# Nanobody design against a Collinsella ATPase

The target was an ATPase from Collinsella, possibly a single domain of it: MGDLEIDFVAGRGGKPHYYQVALSVLDEATLRRELRPLELLGDAYPKTLLTLDRIGATDHNGIEQRSLVDWLLT

Starting nanobody, numbered sequentially along its chain: QVQLQESGGGLVQAGGSLRLSCAASGSLSGNSFTGWYRQAPGKEREFVAAIFSSGATDYADSVKGRFTISRDNAKNTVYLQMNSLKPEDTAVYYCAVVFFENIDNKYWGQGTQVTVSS

Computed backbone of the complex, before any changes:
Amino acid sequence: MGDLEIDFVAGRGGKPHYYQVALSVLDEATLRRELRPLELLGDAYPKTLLTLDRIGATDHNGIEQRSLVDWLLT
Amino acid sequence: QVQLQESGGGLVQAGGSLRLSCAASGSLSGNSFTGWYRQAPGKEREFVAAIFSSGATDYADSVKGRFTISRDNAKNTVYLQMNSLKPEDTAVYYCAVVFFENIDNKYWGQGTQVTVSS
Repeated sequence: MGDLEIDFVAGRGGKPHYYQVALSVLDEATLRRELRPLELLGDAYPKTLLTLDRIGATDHNGIEQRSLVDWLLT
Repeated sequence: QVQLQESGGGLVQAGGSLRLSCAASGSLSGNSFTGWYRQAPGKEREFVAAIFSSGATDYADSVKGRFTISRDNAKNTVYLQMNSLKPEDTAVYYCAVVFFENIDNKYWGQGTQVTVSS
């Protein structure tokens, strides 16, 4: 899985919300590498890719991508 | 649970330097993201600088080249070296930390005031 690993966080009530954290995924090969661990989970629990890229929130087939620095403010 | 305490703020003339510290009550050596944010009067809190546990860093465009973030894991402390300070850097500076093992929990300090006089 390259330089990254999935961080697993149980939400309130014990339901997981999966996160992957990366510096940047503007490069397509990097984006695919960062999404793969989340895609492999196969369940319907929420999945979020957090990066330092300063773009608006976007979605990859049900996997949310957000700016980590903006996400921290929420 | 971790508590964060900022220090090192104060009054400084434009062109001067300050070093802010964010001391954590627990270890920062795990997989984590630590950021500095600031809030000027009448403005929203904004990103300043960040450091990953890997050592990778990022900066807001307005501070790039003037500010440097660093971490001392032995002291559980993250620093923000602020050089070439401008009046527009005047704000309350906050540190925040997220541990990736428990990413839903975001920890914030109480803030330290930086005032840059012209």

All structures and effects on binding described here came from computational prediction, not from experiments.

1. The first round combined p.Phe33Tyr in CDR1 with p.Ile103Phe in CDR3 and gave a poorer predicted binder than the starting design, which remained the template. Binder Phe33 had rested on target Leu68, Val69 and Leu72, and Ile103 on target Val9, Tyr19 and Trp71. The variant could not be placed reliably on the target. A hydroxyl among nonpolar side chains or extra bulk at 103 may have been responsible.

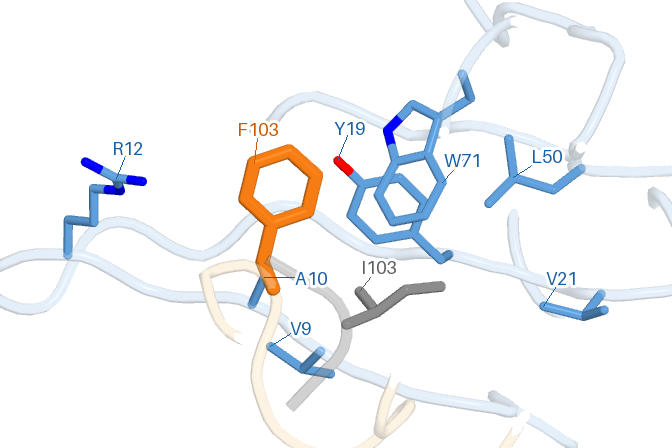
The swap p.Ile103Phe near target Val9, Tyr19 and Trp71, with the old side chain gray, the new one orange and target residues blue. The close-ups each come from a single predicted structure, whose polar contacts are dashed; the text counts only contacts that most of the models share.

2. Pairing p.Phe33Asp with p.Asp58Phe in CDR2 produced a much poorer predicted binder. No dependable binding arrangement emerged. The first swap put a charge where the template met the target's hydrophobic helix, and the second removed the carboxylate that had formed a salt bridge with target Arg54. Either could have been costly.

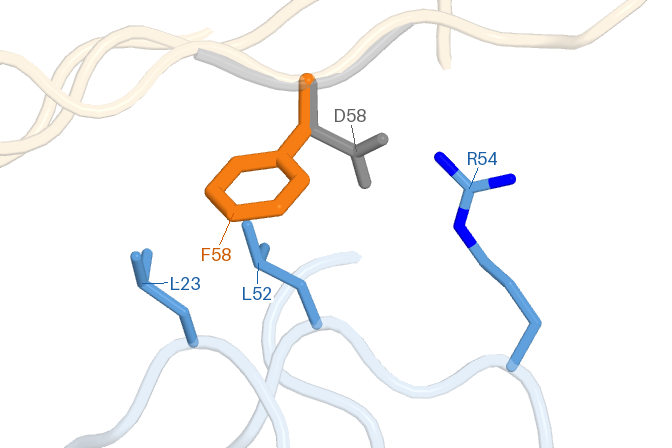
The swap p.Asp58Phe near target Leu23, Leu52 and Arg54, with the variant overlaid on the template's pose.

3. With p.Phe52Met in CDR2 and p.Glu101Ser in CDR3, the design was a better predicted binder and became the template. Binder Met52 kept the old ring's contacts with target Leu23 and Leu52 but not Leu68, while position 101 only grazed target Phe8 before and after. Binder Phe33 gained target Leu52 and Ile103 gained target Leu50, although Val98 lost target Trp71 and Lys64 approached the like-charged target Arg54. Flexible methionine may have let its neighbours settle, but its effect was not separated from that of Ser101.

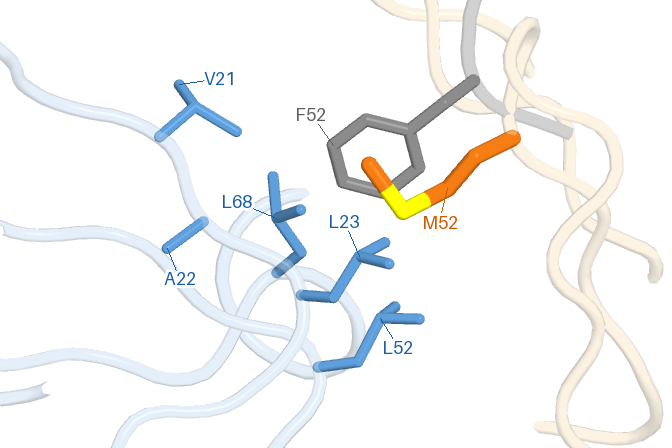
The binder's p.Phe52Met beside target Leu23, Leu52 and Leu68.

4. The swaps p.Phe33Trp and p.Val98Ile, the latter in CDR3, made a poorer predicted binder. Binder Trp33 met target Leu52, Leu68, Val69 and Leu72 just as phenylalanine had, and Ile98 kept valine's contact with target Leu72. The larger side chains found no new partners, and the contacts did not explain the decline.

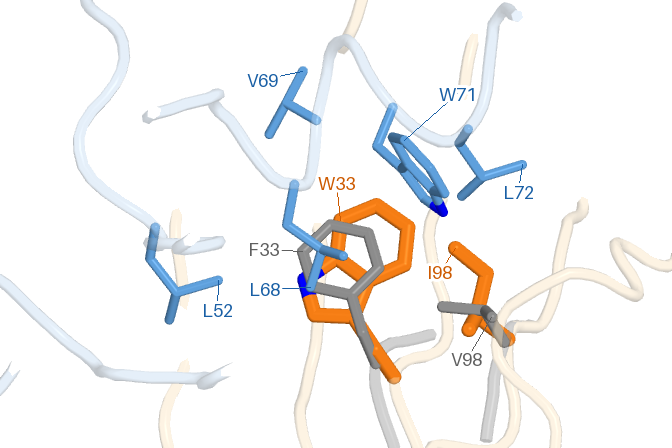
The swaps p.Phe33Trp and p.Val98Ile with target Leu52, Leu68, Val69 and Leu72.

5. A much poorer predicted binder came from p.Phe33Asn with p.Asp58Glu. Its position on the target was uncertain, leaving only the old contacts to interpret. Polar asparagine probably suited the leucine-rich surface under binder Phe33 badly. Glutamate kept the charge of Asp58, but its extra length may have disturbed the pairing with target Arg54.

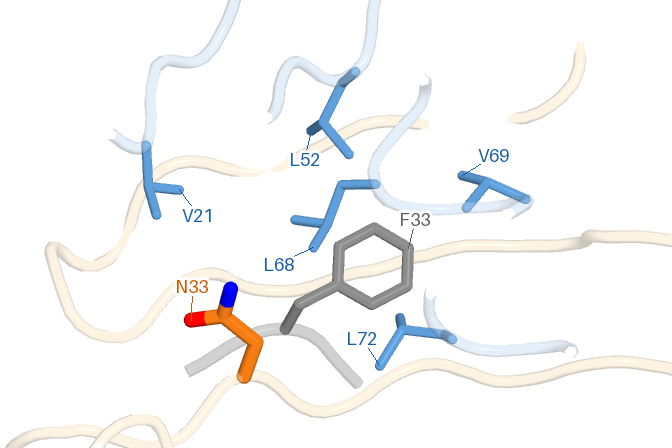
The swap p.Phe33Asn near target Leu52, Leu68, Val69 and Leu72.

6. Together, p.Phe33His, p.Tyr59Phe in CDR2 and p.Phe100Leu in CDR3 yielded a much poorer predicted binder, with no reliable pose. Binder Tyr59 had hydrogen-bonded to target Arg54 through its backbone, which phenylalanine could in principle also do. Likelier causes were the more polar ring at 33 and the loss of the Phe100 ring from target Val21 and Leu68.

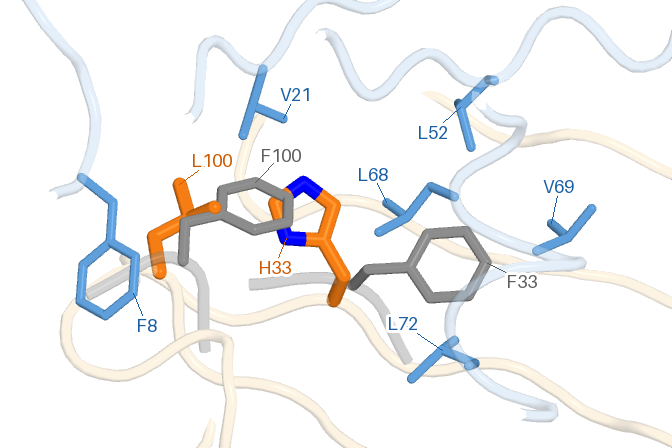
The swaps p.Phe33His and p.Phe100Leu with target Phe8, Val21, Leu68 and Leu72.

7. The variant carrying p.Met52Leu and, in CDR3, p.Lys106Pro was a poorer predicted binder. The new leucine only brushed target Leu23, Leu52 and Leu68. Binder Lys106 had lain against target Trp71 and Leu72 and hydrogen-bonded to Thr74 and the Trp71 backbone, whereas proline hardly reached Leu72. Binder Ala96 and Trp108 also lost target Leu72 and Leu73, respectively. Looser packing apparently outweighed a new salt bridge from binder Asp104 to target Arg12.

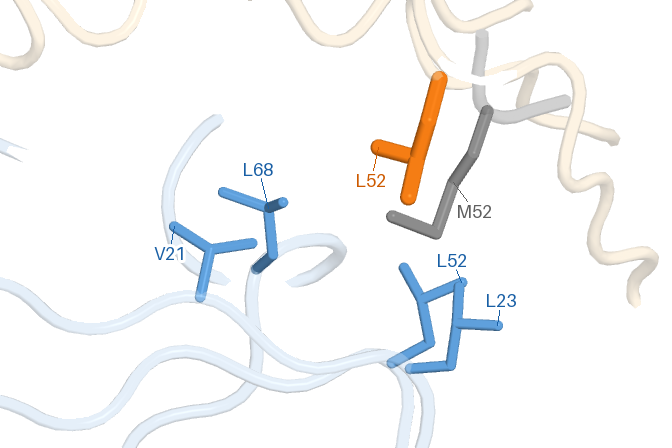
The binder's p.Met52Leu beside target Val21, Leu23, Leu52 and Leu68.

8. Combining p.Ser54Val in CDR2 with p.Lys106Met gave a much poorer predicted binder. Binder position 54 lost its faint contact with target Leu23. Met106 still lay on target Leu72 but made none of lysine's hydrogen bonds. Binder Ala96 and Trp108 came away from that leucine, and the Ile103 backbone lost its hydrogen bond to target Trp71, suggesting a wider loosening along the helix.

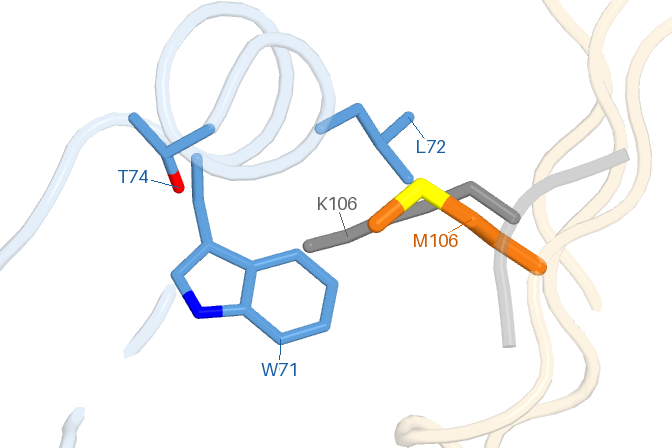
The swap p.Lys106Met next to target Trp71, Leu72 and Thr74.

9. The CDR3 swaps p.Ala96Pro and p.Phe100Tyr resulted in a much poorer predicted binder that could not be positioned with confidence. In the template, Ala96 touched target Leu72, and Phe100 covered target Val21 and Leu68. Proline may have distorted the strand entering the loop, or tyrosine's hydroxyl may have lacked a partner on that nonpolar patch.

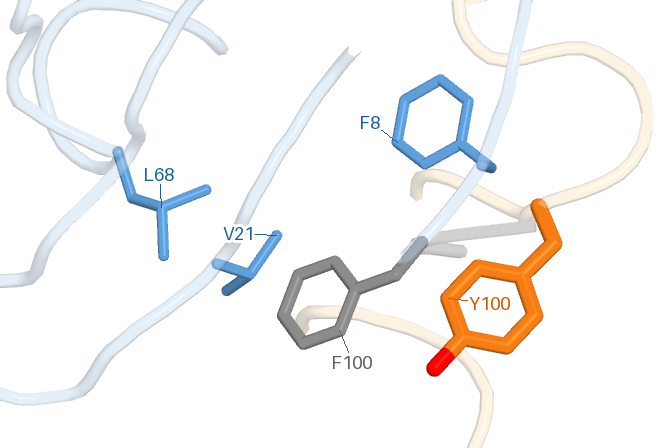
The swap p.Phe100Tyr near target Phe8, Val21 and Leu68, with the variant overlaid on the template's pose.

10. Introducing p.Phe33Ile and p.Asp104Glu, the latter in CDR3, gave a better predicted binder, and both were carried forward. Binder Ile33 retained only target Leu68 from phenylalanine's broader footprint. Glu104 kept the hydrogen bond to target Tyr19 and now also lay against it, plausibly through its longer chain. Binder Phe100 gained target Leu4, while Ala56 lost target Leu23, Ala96 lost target Leu72, and Lys106 lost its hydrogen bond to target Trp71. These mixed changes did not clearly account for the improvement.

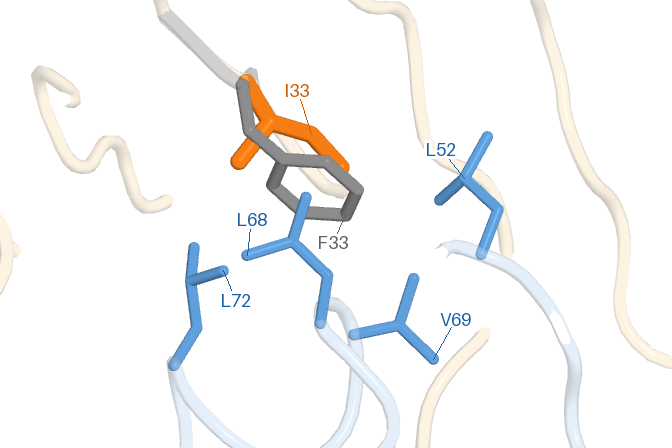
The swap p.Phe33Ile with target Leu52, Leu68, Val69 and Leu72.

11. A round with p.Asp58Arg, p.Val98Pro and p.Ile103Asp produced a poorer predicted binder in a shifted pose. Binder Arg58 formed a salt bridge with target Asp53 instead of Arg54 and reached target Leu23 and Leu52. Pro98 met target Leu68 and Trp71 rather than Leu72. Asp103 gave up isoleucine's contacts with target Tyr19, Leu50 and Trp71, a patch probably ill suited to a charge. New contacts formed elsewhere, but framework Tyr37 lost its hydrogen bond to the target Val69 backbone.

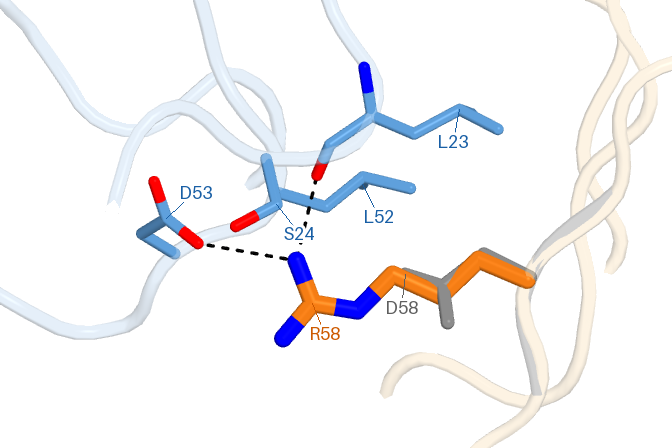
The swap p.Asp58Arg near target Leu23, Leu52 and Asp53, with the old binder overlaid on the new pose.

12. After p.Ala56Val in CDR2 and p.Val98Leu, the design was a comparable predicted binder, and the template was kept. Binder Val56 settled against target Leu23, which alanine had only skimmed, and Leu98 stayed on target Leu72. That gain may have been offset as binder Asp58 lost packing against target Arg54, and Ile103 against target Trp71.

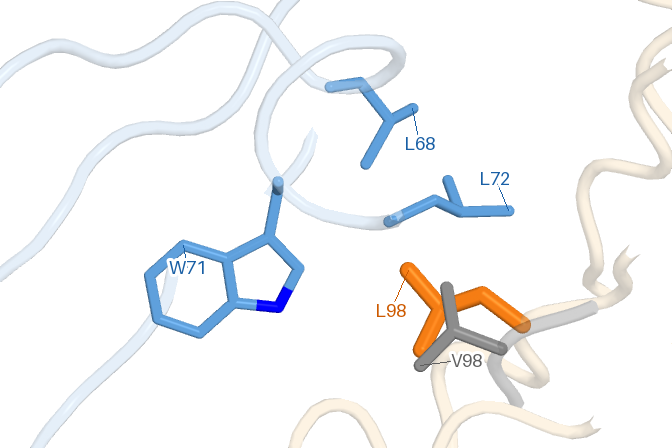
The swap p.Val98Leu beside target Leu68, Trp71 and Leu72.

13. The set p.Ile33Phe, p.Ser101Arg and p.Lys106Ala made a poorer predicted binder. Binder Phe33 recovered target Leu52, Val69 and Leu72, while Arg101 stayed peripheral, near target Asp7 and Phe8. Ala106 scarcely reached target Leu72 and lost lysine's contact with Trp71 and hydrogen bond to Thr74. Shortening that side chain may have hurt, and the wider footprint at 33 did not secure a better result.

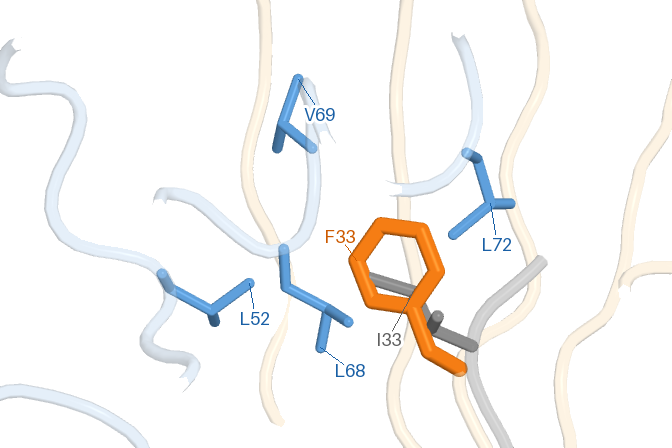
The swap p.Ile33Phe near target Leu52, Leu68, Val69 and Leu72.

14. With p.Ala50Phe in CDR2 and p.Glu104Lys, the nanobody was a much poorer predicted binder and lacked a trustworthy pose. Binder Ala50 had just reached target Val69, perhaps leaving too little room for a ring. Lys104 reversed the charge of the side chain that had hydrogen-bonded to target Tyr19, and nearby target Arg12 may have repelled it.

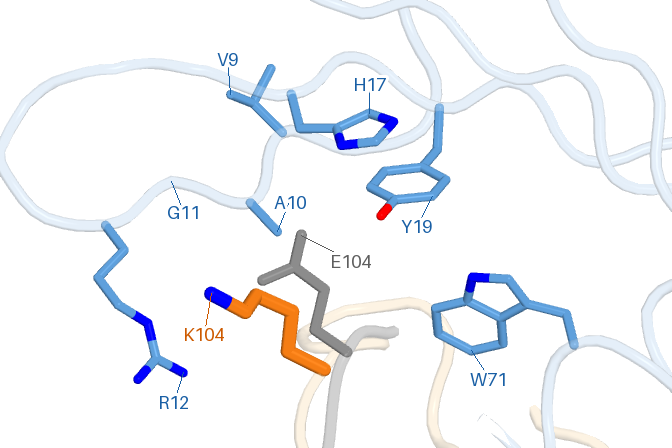
The swap p.Glu104Lys with target Ala10, Arg12, His17 and Tyr19.

15. The swaps p.Ala56Tyr, p.Val98Leu and p.Lys106Pro gave a better predicted binder, which became the template. Binder Tyr56 spanned target Leu23 and Leu52, and Leu98 and Pro106 both lay on target Leu72, although lysine's contacts with target Trp71 and Thr74 were gone. Framework Tyr37 and Trp108 gained packing on target Val69 and Leu72, respectively, while binder Asp58, Phe100 and Ile103 lost some. Leu98 and Pro106 had appeared earlier without a net gain, so the added coverage by Tyr56 was a plausible, though unisolated, cause.

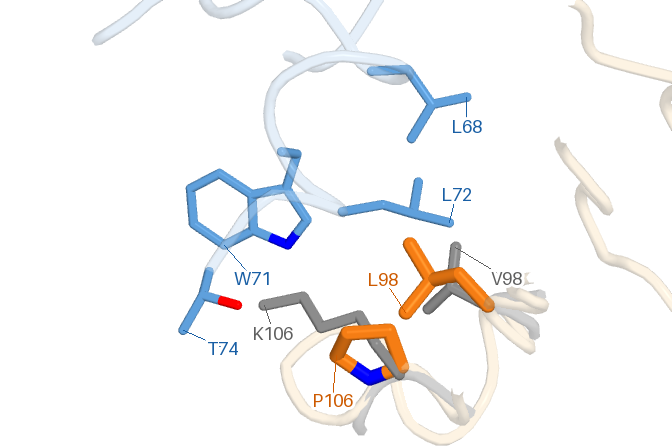
The swaps p.Lys106Pro and p.Val98Leu beside target Leu68, Trp71, Leu72 and Thr74.

16. A much poorer predicted binder followed from p.Tyr56Lys, p.Asp58Glu and p.Phe100Trp. Binder Lys56 still touched target Leu23 and Leu52 but brought a charge to them. Glu58 contacted target Arg54 without the salt bridge, and Trp100 kept target Val21 and Leu68 but lost Phe8. Binder Trp108 also left target Leu72. Preserving charge at 58 and aromaticity at 100 had not preserved their interactions.

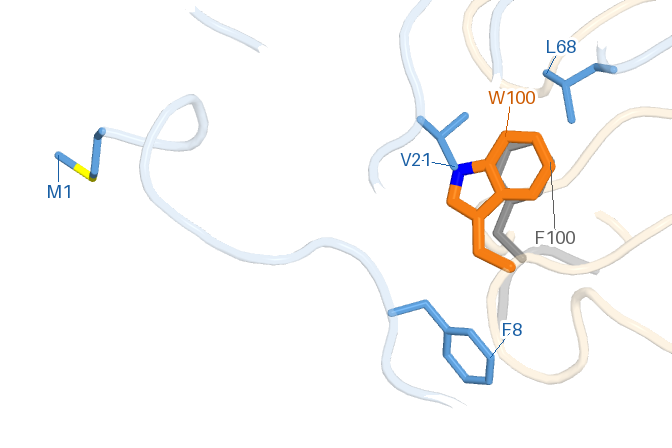
The swap p.Phe100Trp near target Phe8, Val21 and Leu68.

17. Pairing p.Asp58Gly with p.Ile103Met yielded a much poorer predicted binder, and the pose moved. Target Arg54 lost both its salt bridge and its hydrogen bond to the binder's Tyr59 backbone. Binder Met103 kept target Leu50 and the backbone hydrogen bond to Trp71, but leaned on Trp71 instead of Tyr19. Releasing Arg54 may have let the nanobody slip.

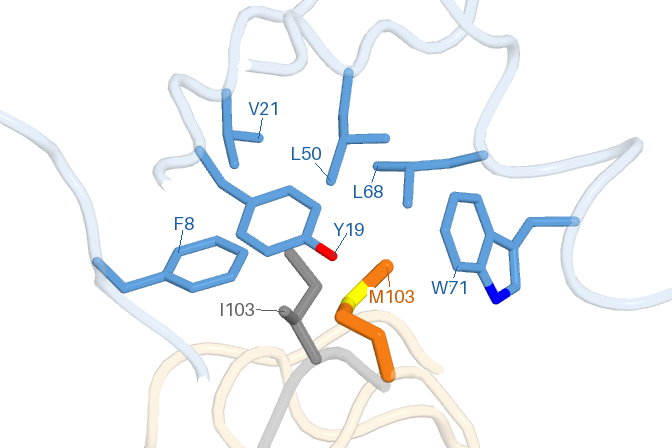
The swap p.Ile103Met with target Tyr19, Leu50 and Trp71.

18. The variant with p.Tyr56Phe and p.Asp58Trp was a much poorer predicted binder. Binder Phe56 kept tyrosine's contacts with target Leu23 and Leu52, while Trp58 lay on that same Leu52 and abandoned target Arg54. As in round 17, binder Tyr59 lost its backbone hydrogen bond, and Tyr37 and Glu104 lost packing on target Val69 and Ala10, respectively. The shared pattern pointed to the removal of Asp58.

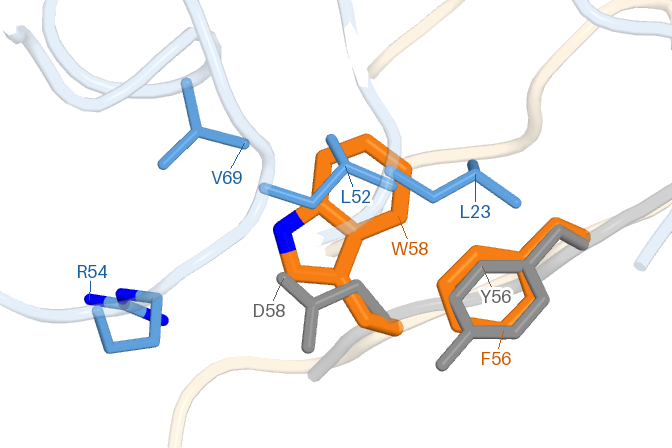
The swaps p.Asp58Trp and p.Tyr56Phe near target Leu23, Leu52, Arg54 and Val69.

The best design was the template from round 15, a far better predicted binder than the start, with an interface modelled at moderate confidence. It carried p.Phe33Ile, p.Phe52Met, p.Ala56Tyr, p.Val98Leu, p.Glu101Ser, p.Asp104Glu and p.Lys106Pro.

Final sequence: QVQLQESGGGLVQAGGSLRLSCAASGSLSGNSITGWYRQAPGKEREFVAAIMSSGYTDYADSVKGRFTISRDNAKNTVYLQMNSLKPEDTAVYYCAVLFFSNIENPYWGQGTQVTVSS

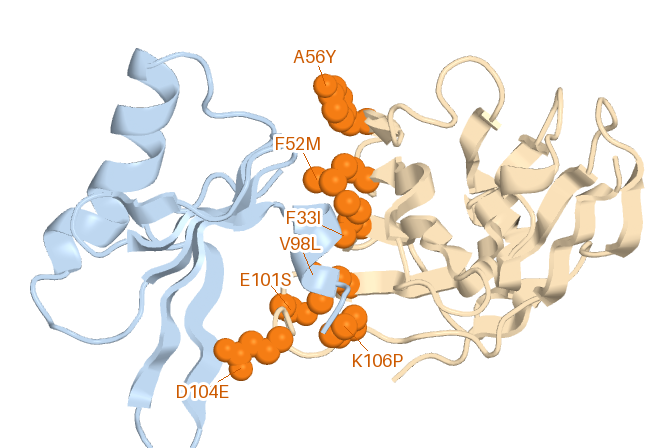
The final complex, with the target pale blue, the binder pale orange and side chains that differ from the start as orange spheres.

The predictions favored broad hydrophobic coverage held by a few polar anchors, though swaps always came in groups, so preferences at single positions were inferred. On target Leu68, Val69, Leu72 and Leu73, the favored binder placed nonpolar Ile33, Leu98 and Pro106 alongside framework Tyr37, Arg45, Phe47 and Trp108. Valine also served at 98 and lysine at 106, where proline's outcome varied with its context. Flexible Met52 and aromatic Tyr56 covered target Leu23 and Leu52. Phe100 suited target Phe8, Val21 and Leu68, and aliphatic Ile103 suited target Tyr19 and Leu50.

The favored anchors were acidic: a short Asp58 for target Arg54, supported by the Tyr59 backbone, and Glu104 for target Tyr19. Every variant that replaced binder Asp58, Phe100 or Ile103 was a poorer predicted binder, even when the swap was conservative. The predictions also argued against polar, charged or oversized side chains at binder position 33 and, more tentatively, against bulk at 50 or a positive charge at 56 or 104.